Tuning a nanobody against a Microvirga DUF6894 protein

The target is a DUF6894 domain-containing protein from Microvirga: MPRFYLDLFLGSQSNLDEEGHEIGSLRAVEIEALRTAGELARDRLFTMREANAEDIRVEVKDEHRRPILTVTISIRVDRSGQRS

The starting binder is a 125-residue nanobody: AVQLQASGGGFVQPGGSLRLSCAASGFNAFILYMGWFRQAPGKEREFVSAIRVASGDTYYADSVKGRFTISRDNSKNTVYLQMNSLRAEDTATYYCAARSAFSGVRSPYGGYNYWGQGTQVTVSS

The site has a helical side and a strand side. The target's helical side carries the acids Glu32, Glu39 and Asp43, along with Arg35, Thr36, Leu40, Arg42, Phe46 and Thr47. Its strands contribute Leu6, Leu8, Phe9, Leu10, Gln13, Ser14 and Asn15, with loop residues Leu16, Asp17 and His21 nearby.

All structures and binding changes here come from a structure prediction model, so nothing is measured. Numbering is sequential along each chain, with no antibody scheme. Every replacement is in the binder, and each mutant is compared with the parent sequence, meaning the best design so far.

A54T changes a CDR2 alanine that rests against target Asp43 and Phe46. Think of A54T as a large downgrade to predicted binding. The mutant cannot be placed reliably on the target, so its contacts are unknown. A branched side chain may be too bulky here.

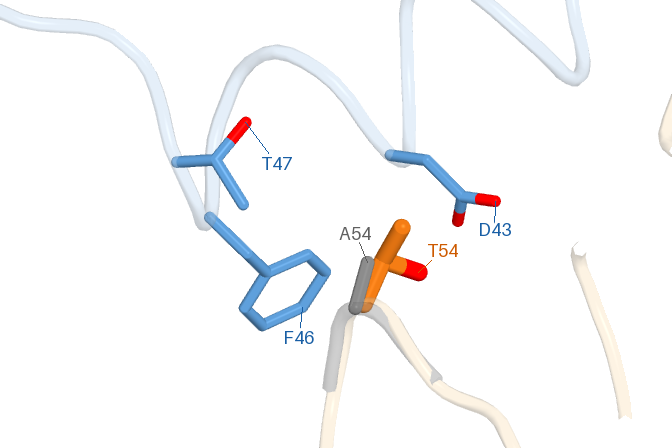
A54T overlaid on the parent's pose near target Asp43, Phe46 and Thr47, with the old side chain gray, the new one orange and target residues blue. Dashes in these pictures mark polar contacts in a single prediction; the discussion ignores those that don't recur across predictions.

F30Y+S55G alters two loops. In CDR1, Phe30 lies across a target patch made of Leu8, Phe9, Leu10, Gln13, Ser14, Asn15 and Leu40, while Ser55 in CDR2 touches target Phe46. Under this pair, predicted binding is worse. The binding mode is uncertain, and either burying a hydroxyl or loosening CDR2 with glycine could be responsible.

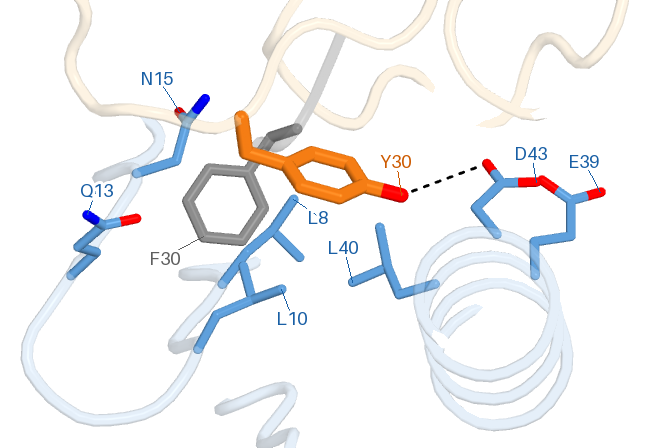
F30Y among target residues including Leu8, Leu10, Asn15 and Leu40.

R52Y replaces a CDR2 arginine that forms a salt bridge with target Asp43 but also sits near the like charge of target Arg42. Against the parent sequence, R52Y loses on predicted affinity. No dependable pose emerges, but the salt bridge may be worth more than relief from the repulsion.

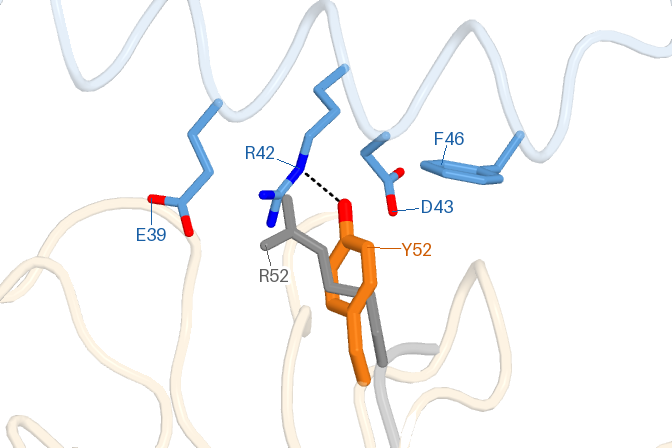
R52Y beside target Glu39, Arg42, Asp43 and Phe46.

F30L+S55F+F102N changes Phe30 on the strand patch, Ser55 by target Phe46, and CDR3's Phe102, which touches target Leu6, His21, Glu32 and Thr36. On evaluation, this mutant is predicted to bind far more weakly than the parent sequence. Its contacts are unresolved. Losing two aromatic rings plausibly costs packing, though the added bulk at 55 could also hurt.

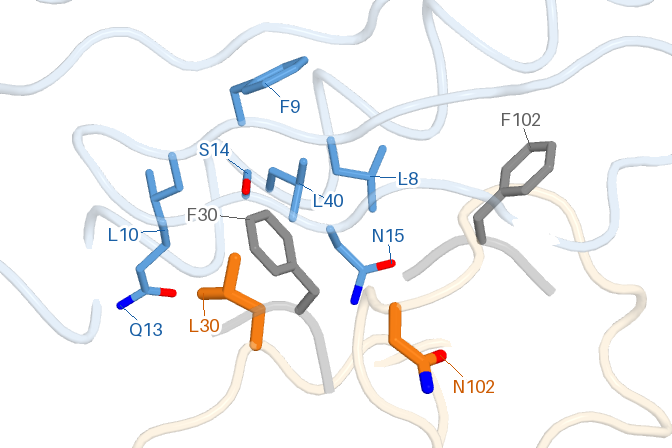
F30L and F102N, with target residues including Leu8, Phe9, Leu10 and Leu40.

F30G removes the side chain that spans the target's strands and Leu40. In this mutant, the binder's modelled hold is far weaker. The model finds no convincing placement, and the likely costs are lost nonpolar burial and a floppier CDR1.

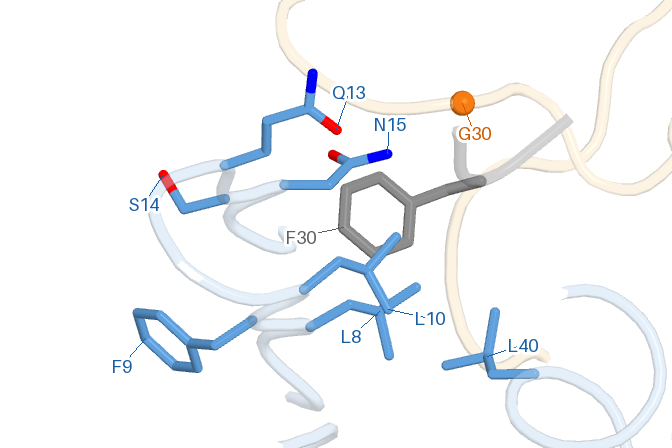
F30G against target Leu8 to Leu10, Gln13 to Asn15, and Leu40.

F30A+L32I trims that same side chain to a methyl and reshapes binder Leu32, which leans on target Glu39. Relative to the parent sequence, the pair makes the predicted interaction far weaker. The pose is again unreliable. The missing ring is a reasonable suspect, but L32I is not tested alone.

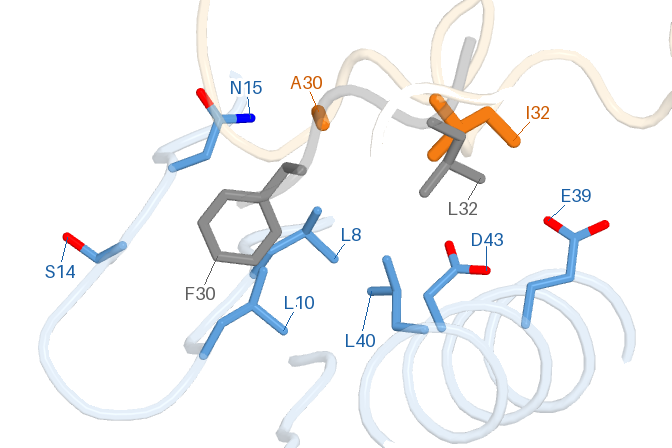
F30A and L32I near target Leu8, Leu10, Glu39 and Leu40.

F30N+R52N+S55Y changes the binder's contacts with the strand patch, target Asp43 and target Phe46, respectively. Think of this trio as a large downgrade to expected binding. There are no trustworthy contacts to inspect, though giving up both a ring and a salt bridge could explain it.

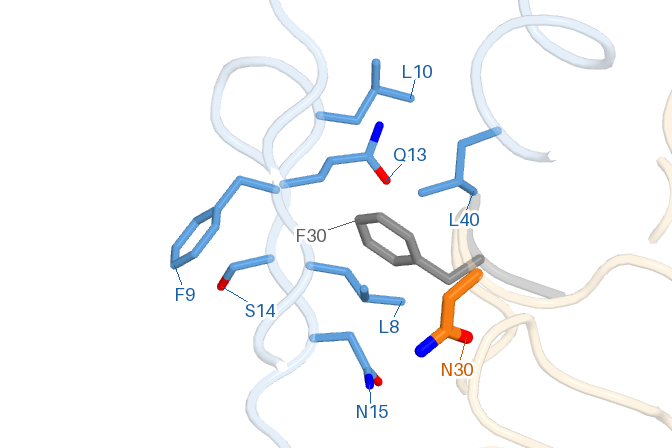
F30N overlaid on the parent's pose, with target Leu8 to Leu10, Gln13 to Asn15, and Leu40.

F30R+R52H+F102Y puts a charge on the strand patch, swaps the partner of target Asp43, and adds a hydroxyl to the ring by target Leu6 and His21. Under these replacements, computed binding is far worse. The geometry stays unsettled, so blame is hard to assign, although arginine seems a poor match for the patch's leucines.

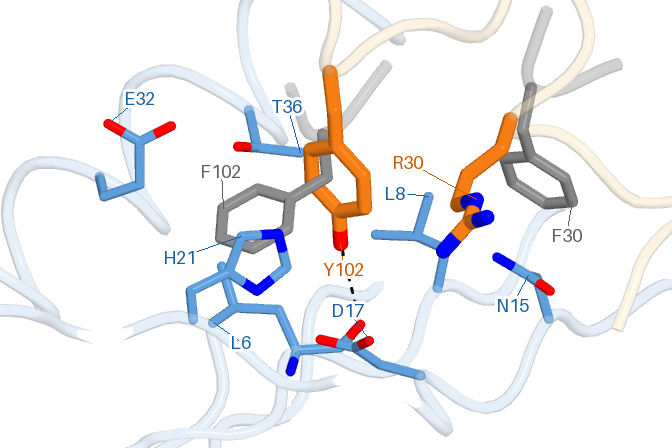
F30R and F102Y, with target residues including Leu6, Leu8, Asp17 and His21.

R52D+S55V+R99S replaces Ser55 by target Phe46 and two arginines, Arg52 and CDR3's Arg99, which pair with target Asp43 and Glu39. Against the parent sequence, this mutant loses heavily on predicted affinity. It has no reliable pose, but an aspartate facing an acidic helix would be expected to meet repulsion.

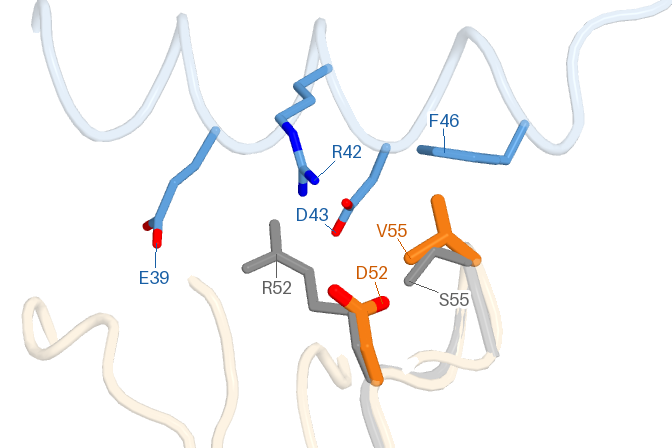
R52D and S55V overlaid on the parent's pose beside target Glu39, Arg42, Asp43 and Phe46.

R52K+A101L+G104L keeps a positive charge opposite target Asp43 and enlarges two CDR3 residues. Ala101 touches target Leu40, and Gly104 has no consistent partner. Once evaluated, this binder is expected to bind more weakly than the parent sequence. Its placement is too uncertain for contacts to explain why.

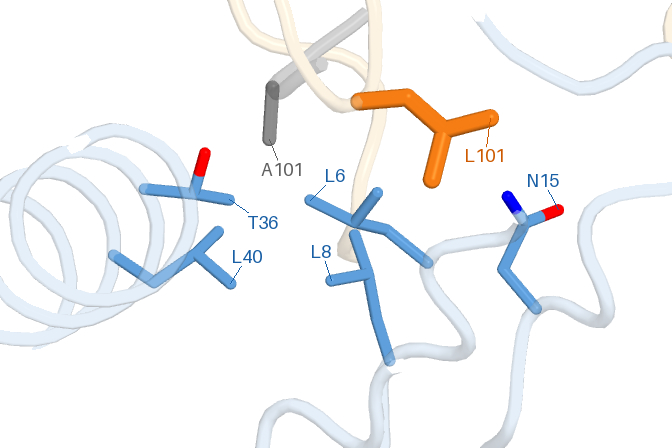
A101L near target Leu6, Leu8, Asn15, Thr36 and Leu40.

A29N+A54M enlarges CDR1's Ala29, which grazes target Leu10, Gln13 and Leu40, and Ala54, next to target Asp43 and Phe46. In this mutant, the predicted hold on the target is weaker. No clear pose results. Crowding at 54 would fit the threonine result too, but the two replacements are not separated.

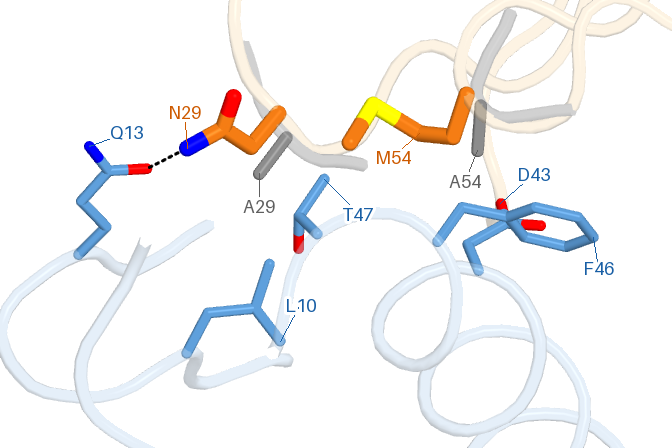
A54M and A29N, with target Leu10, Gln13, Asp43, Phe46 and Thr47.

R99A+F102R removes the Arg99 salt bridge to target Glu39 and the ring touching target Leu6, His21, Glu32 and Thr36. Relative to the parent sequence, the pair makes the modelled interaction stronger, and both replacements carry forward. Ala99 has no lasting contact, and Arg102 only brushes target Leu8. Binder Ser103 now meets target His21 and Glu32, while Ala54 leaves target Phe46. CDR3 may be resettling, but these contacts do not really explain the gain.

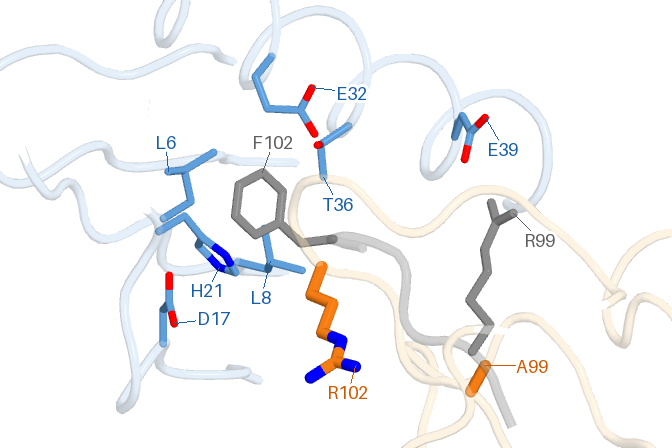
F102R and R99A, with target residues including Leu8, Asp17, His21 and Glu39.

V105D puts an acid in place of a CDR3 valine that has no regular target contact. Think of V105D as an upgrade to predicted binding, and it joins the parent sequence. Asp105 has no regular contact either. Elsewhere, binder Arg52 gains a hydrogen bond to the target's Glu39 backbone and packs against target Arg42, Arg102 reaches target Leu6, and Ser103 gives up its new contacts. The benefit is probably indirect, perhaps through loop shape.

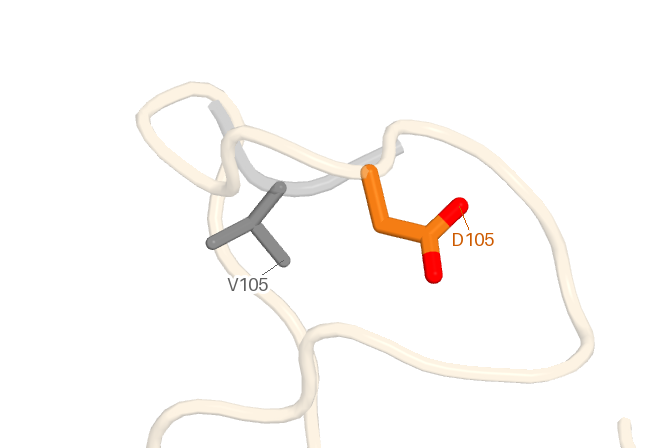
V105D, with no target residue close enough to draw.

G104L adds a side chain where the binder now just skims target Glu32. Under G104L, predicted binding is worse. Leu104 packs against target His21 and Glu32, but binder Leu32 loses target Glu39, and Arg52 loses its new backbone bond and packing. In this background, accommodating leucine seems to disturb the fit farther along the helix.

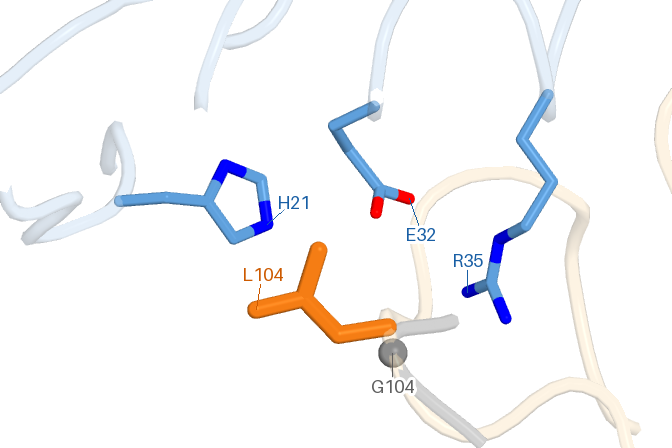
G104L beside target His21, Glu32 and Arg35.

R102F restores the original ring. In the current parent sequence, Arg102 lies against target Leu6 and Leu8, forms a salt bridge with Asp17, and hydrogen bonds to the Leu6 backbone and to both the backbone and side chain of Asn15. Against that parent, R102F loses by a wide margin on computed affinity. Phe102 packs against target Leu6, Leu8, Asp17 and His21 but makes none of those polar bonds, and Arg52 loses its bond to the target's Glu39 backbone. This pocket apparently rewards charge and hydrogen bond donors beyond packing alone.

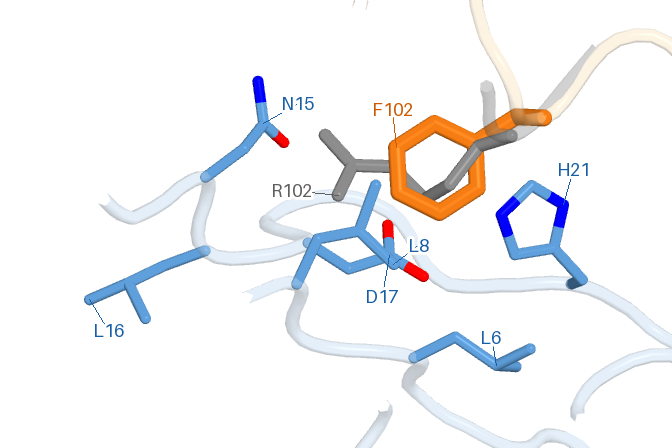
R102F among target Leu6, Leu8, Asn15, Leu16, Asp17 and His21.

A29S+R102Y+G104L changes that same arginine, plus Ala29 and Gly104, which lightly touch the target around Gln13 and Glu32, respectively. On evaluation, this mutant is predicted to bind far more weakly than the parent sequence. Ser29 hydrogen bonds to target Gln13, Tyr102 to target Asn15, Leu16 and His21, and Leu104 rests on target His21 and Glu32. However, the salt bridge to target Asp17 is gone, and binder Leu32 and Arg52 suffer the same losses as with G104L alone. The new bonds probably cannot compensate.

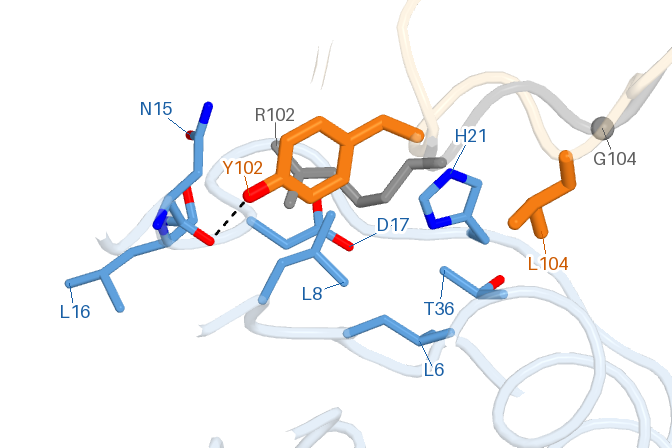
R102Y and G104L, with target residues including Asn15, Leu16, Asp17 and His21.

A29N+V53P+G104L changes those two lightly touching positions along with CDR2's Val53, which has no consistent target contact. In this mutant, the binder's predicted hold is stronger, and all three replacements carry forward. Asn29 hydrogen bonds to target Gln13, Leu104 packs against target His21 and Glu32, and Pro53 finds no steady partner. Binder Ala101 and Arg102 gain backbone hydrogen bonds to target Thr36 and His21, although Arg106 now sits near the like charge of target Arg35. This time binder Leu32 and Arg52 keep their helix contacts. Proline may stiffen CDR2 enough to make Leu104 tolerable, but no mutant isolates that effect.

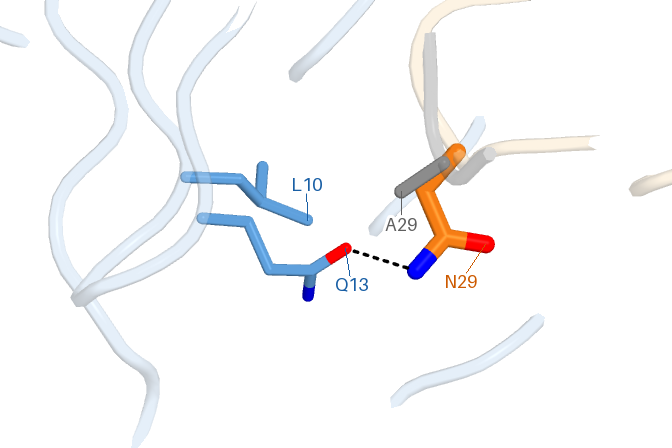
A29N beside target Leu10 and Gln13.

F30S puts a small polar residue in place of the ring covering the target's strand patch and Leu40. Relative to the parent sequence, F30S makes the computed interaction far weaker. Ser30 touches only target Asn15, with a hydrogen bond, and Arg102 loses its backbone bond to target His21. A local polar contact seems a poor trade for broad nonpolar coverage.

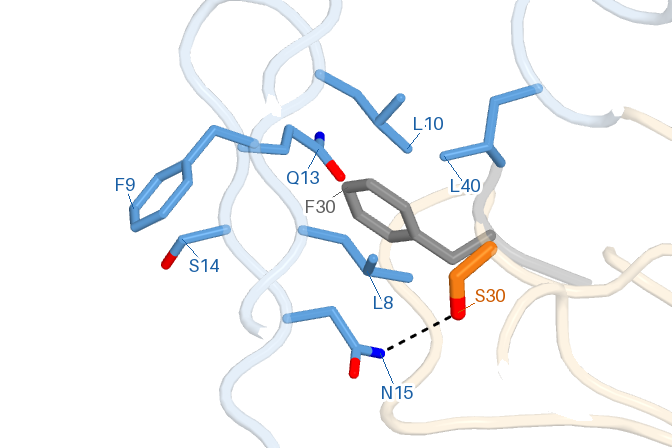
F30S against target Leu8 to Leu10, Gln13 to Asn15, and Leu40.

N29W+A101L+R106Y replaces Asn29, bonded to target Gln13, and Ala101, beside target Thr36 and Leu40. It also replaces CDR3's Arg106, which forms a salt bridge with target Glu32, hydrogen bonds to that residue's backbone and to Thr36, and lies along target Arg35 and Glu39. Think of this combination as a downgrade to predicted binding. Trp29 spreads over the strand patch, while Phe30 loses target Leu8, Phe9 and Leu10. Leu101 touches target Leu8, Thr36, Glu39 and Leu40 but lacks the backbone bond, and Tyr106 keeps hydrogen bonds without the salt bridge. Competition between the CDR1 rings and the lost charge are both plausible causes.

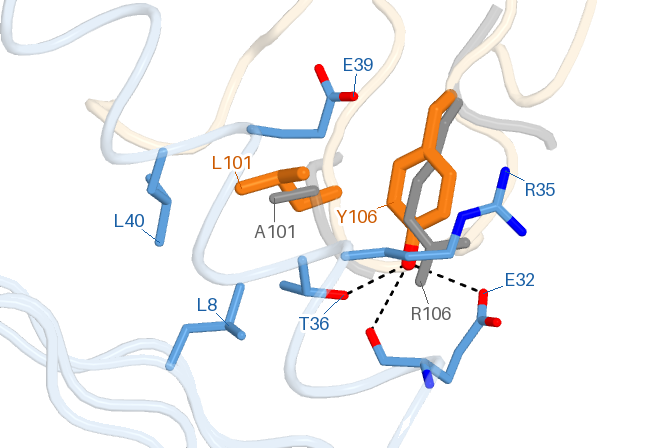
R106Y and A101L, with target Leu8, Glu32, Arg35, Thr36, Glu39 and Leu40.

The best design overall carries A29N+V53P+R99A+F102R+G104L+V105D. It has a confidently modelled interface and is predicted to bind far better than the start.

Its sequence is: AVQLQASGGGFVQPGGSLRLSCAASGFNNFILYMGWFRQAPGKEREFVSAIRPASGDTYYADSVKGRFTISRDNSKNTVYLQMNSLRAEDTATYYCAAASARSLDRSPYGGYNYWGQGTQVTVSS

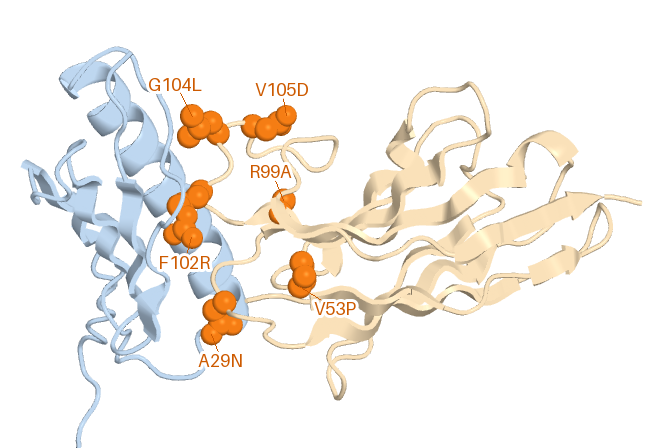
The final complex, with the target pale blue, the binder pale orange and side chains that differ from the start as orange spheres.

For this target, the predictions most clearly favor phenylalanine at binder position 30, covering the strands and target Leu40, and arginine at 102, pairing with target Asp17 and bonding to the nearby backbone. Along the acidic helix they favor Arg52 opposite target Glu39 and Asp43, and probably Arg106 opposite target Glu32, though that one is never changed alone. Alanine appears to suit 54 and, less certainly, 101. Asp105 helps without a steady contact, while Asn29, Pro53 and Leu104 are supported only as a set.

The predictions argue against shrinking Phe30 or making it polar, trading the interface arginines at 52 and 102 for aromatics, and enlarging Ala54. They also suggest caution with bulk at 29 or 104, where a new contact can come at the expense of existing ones.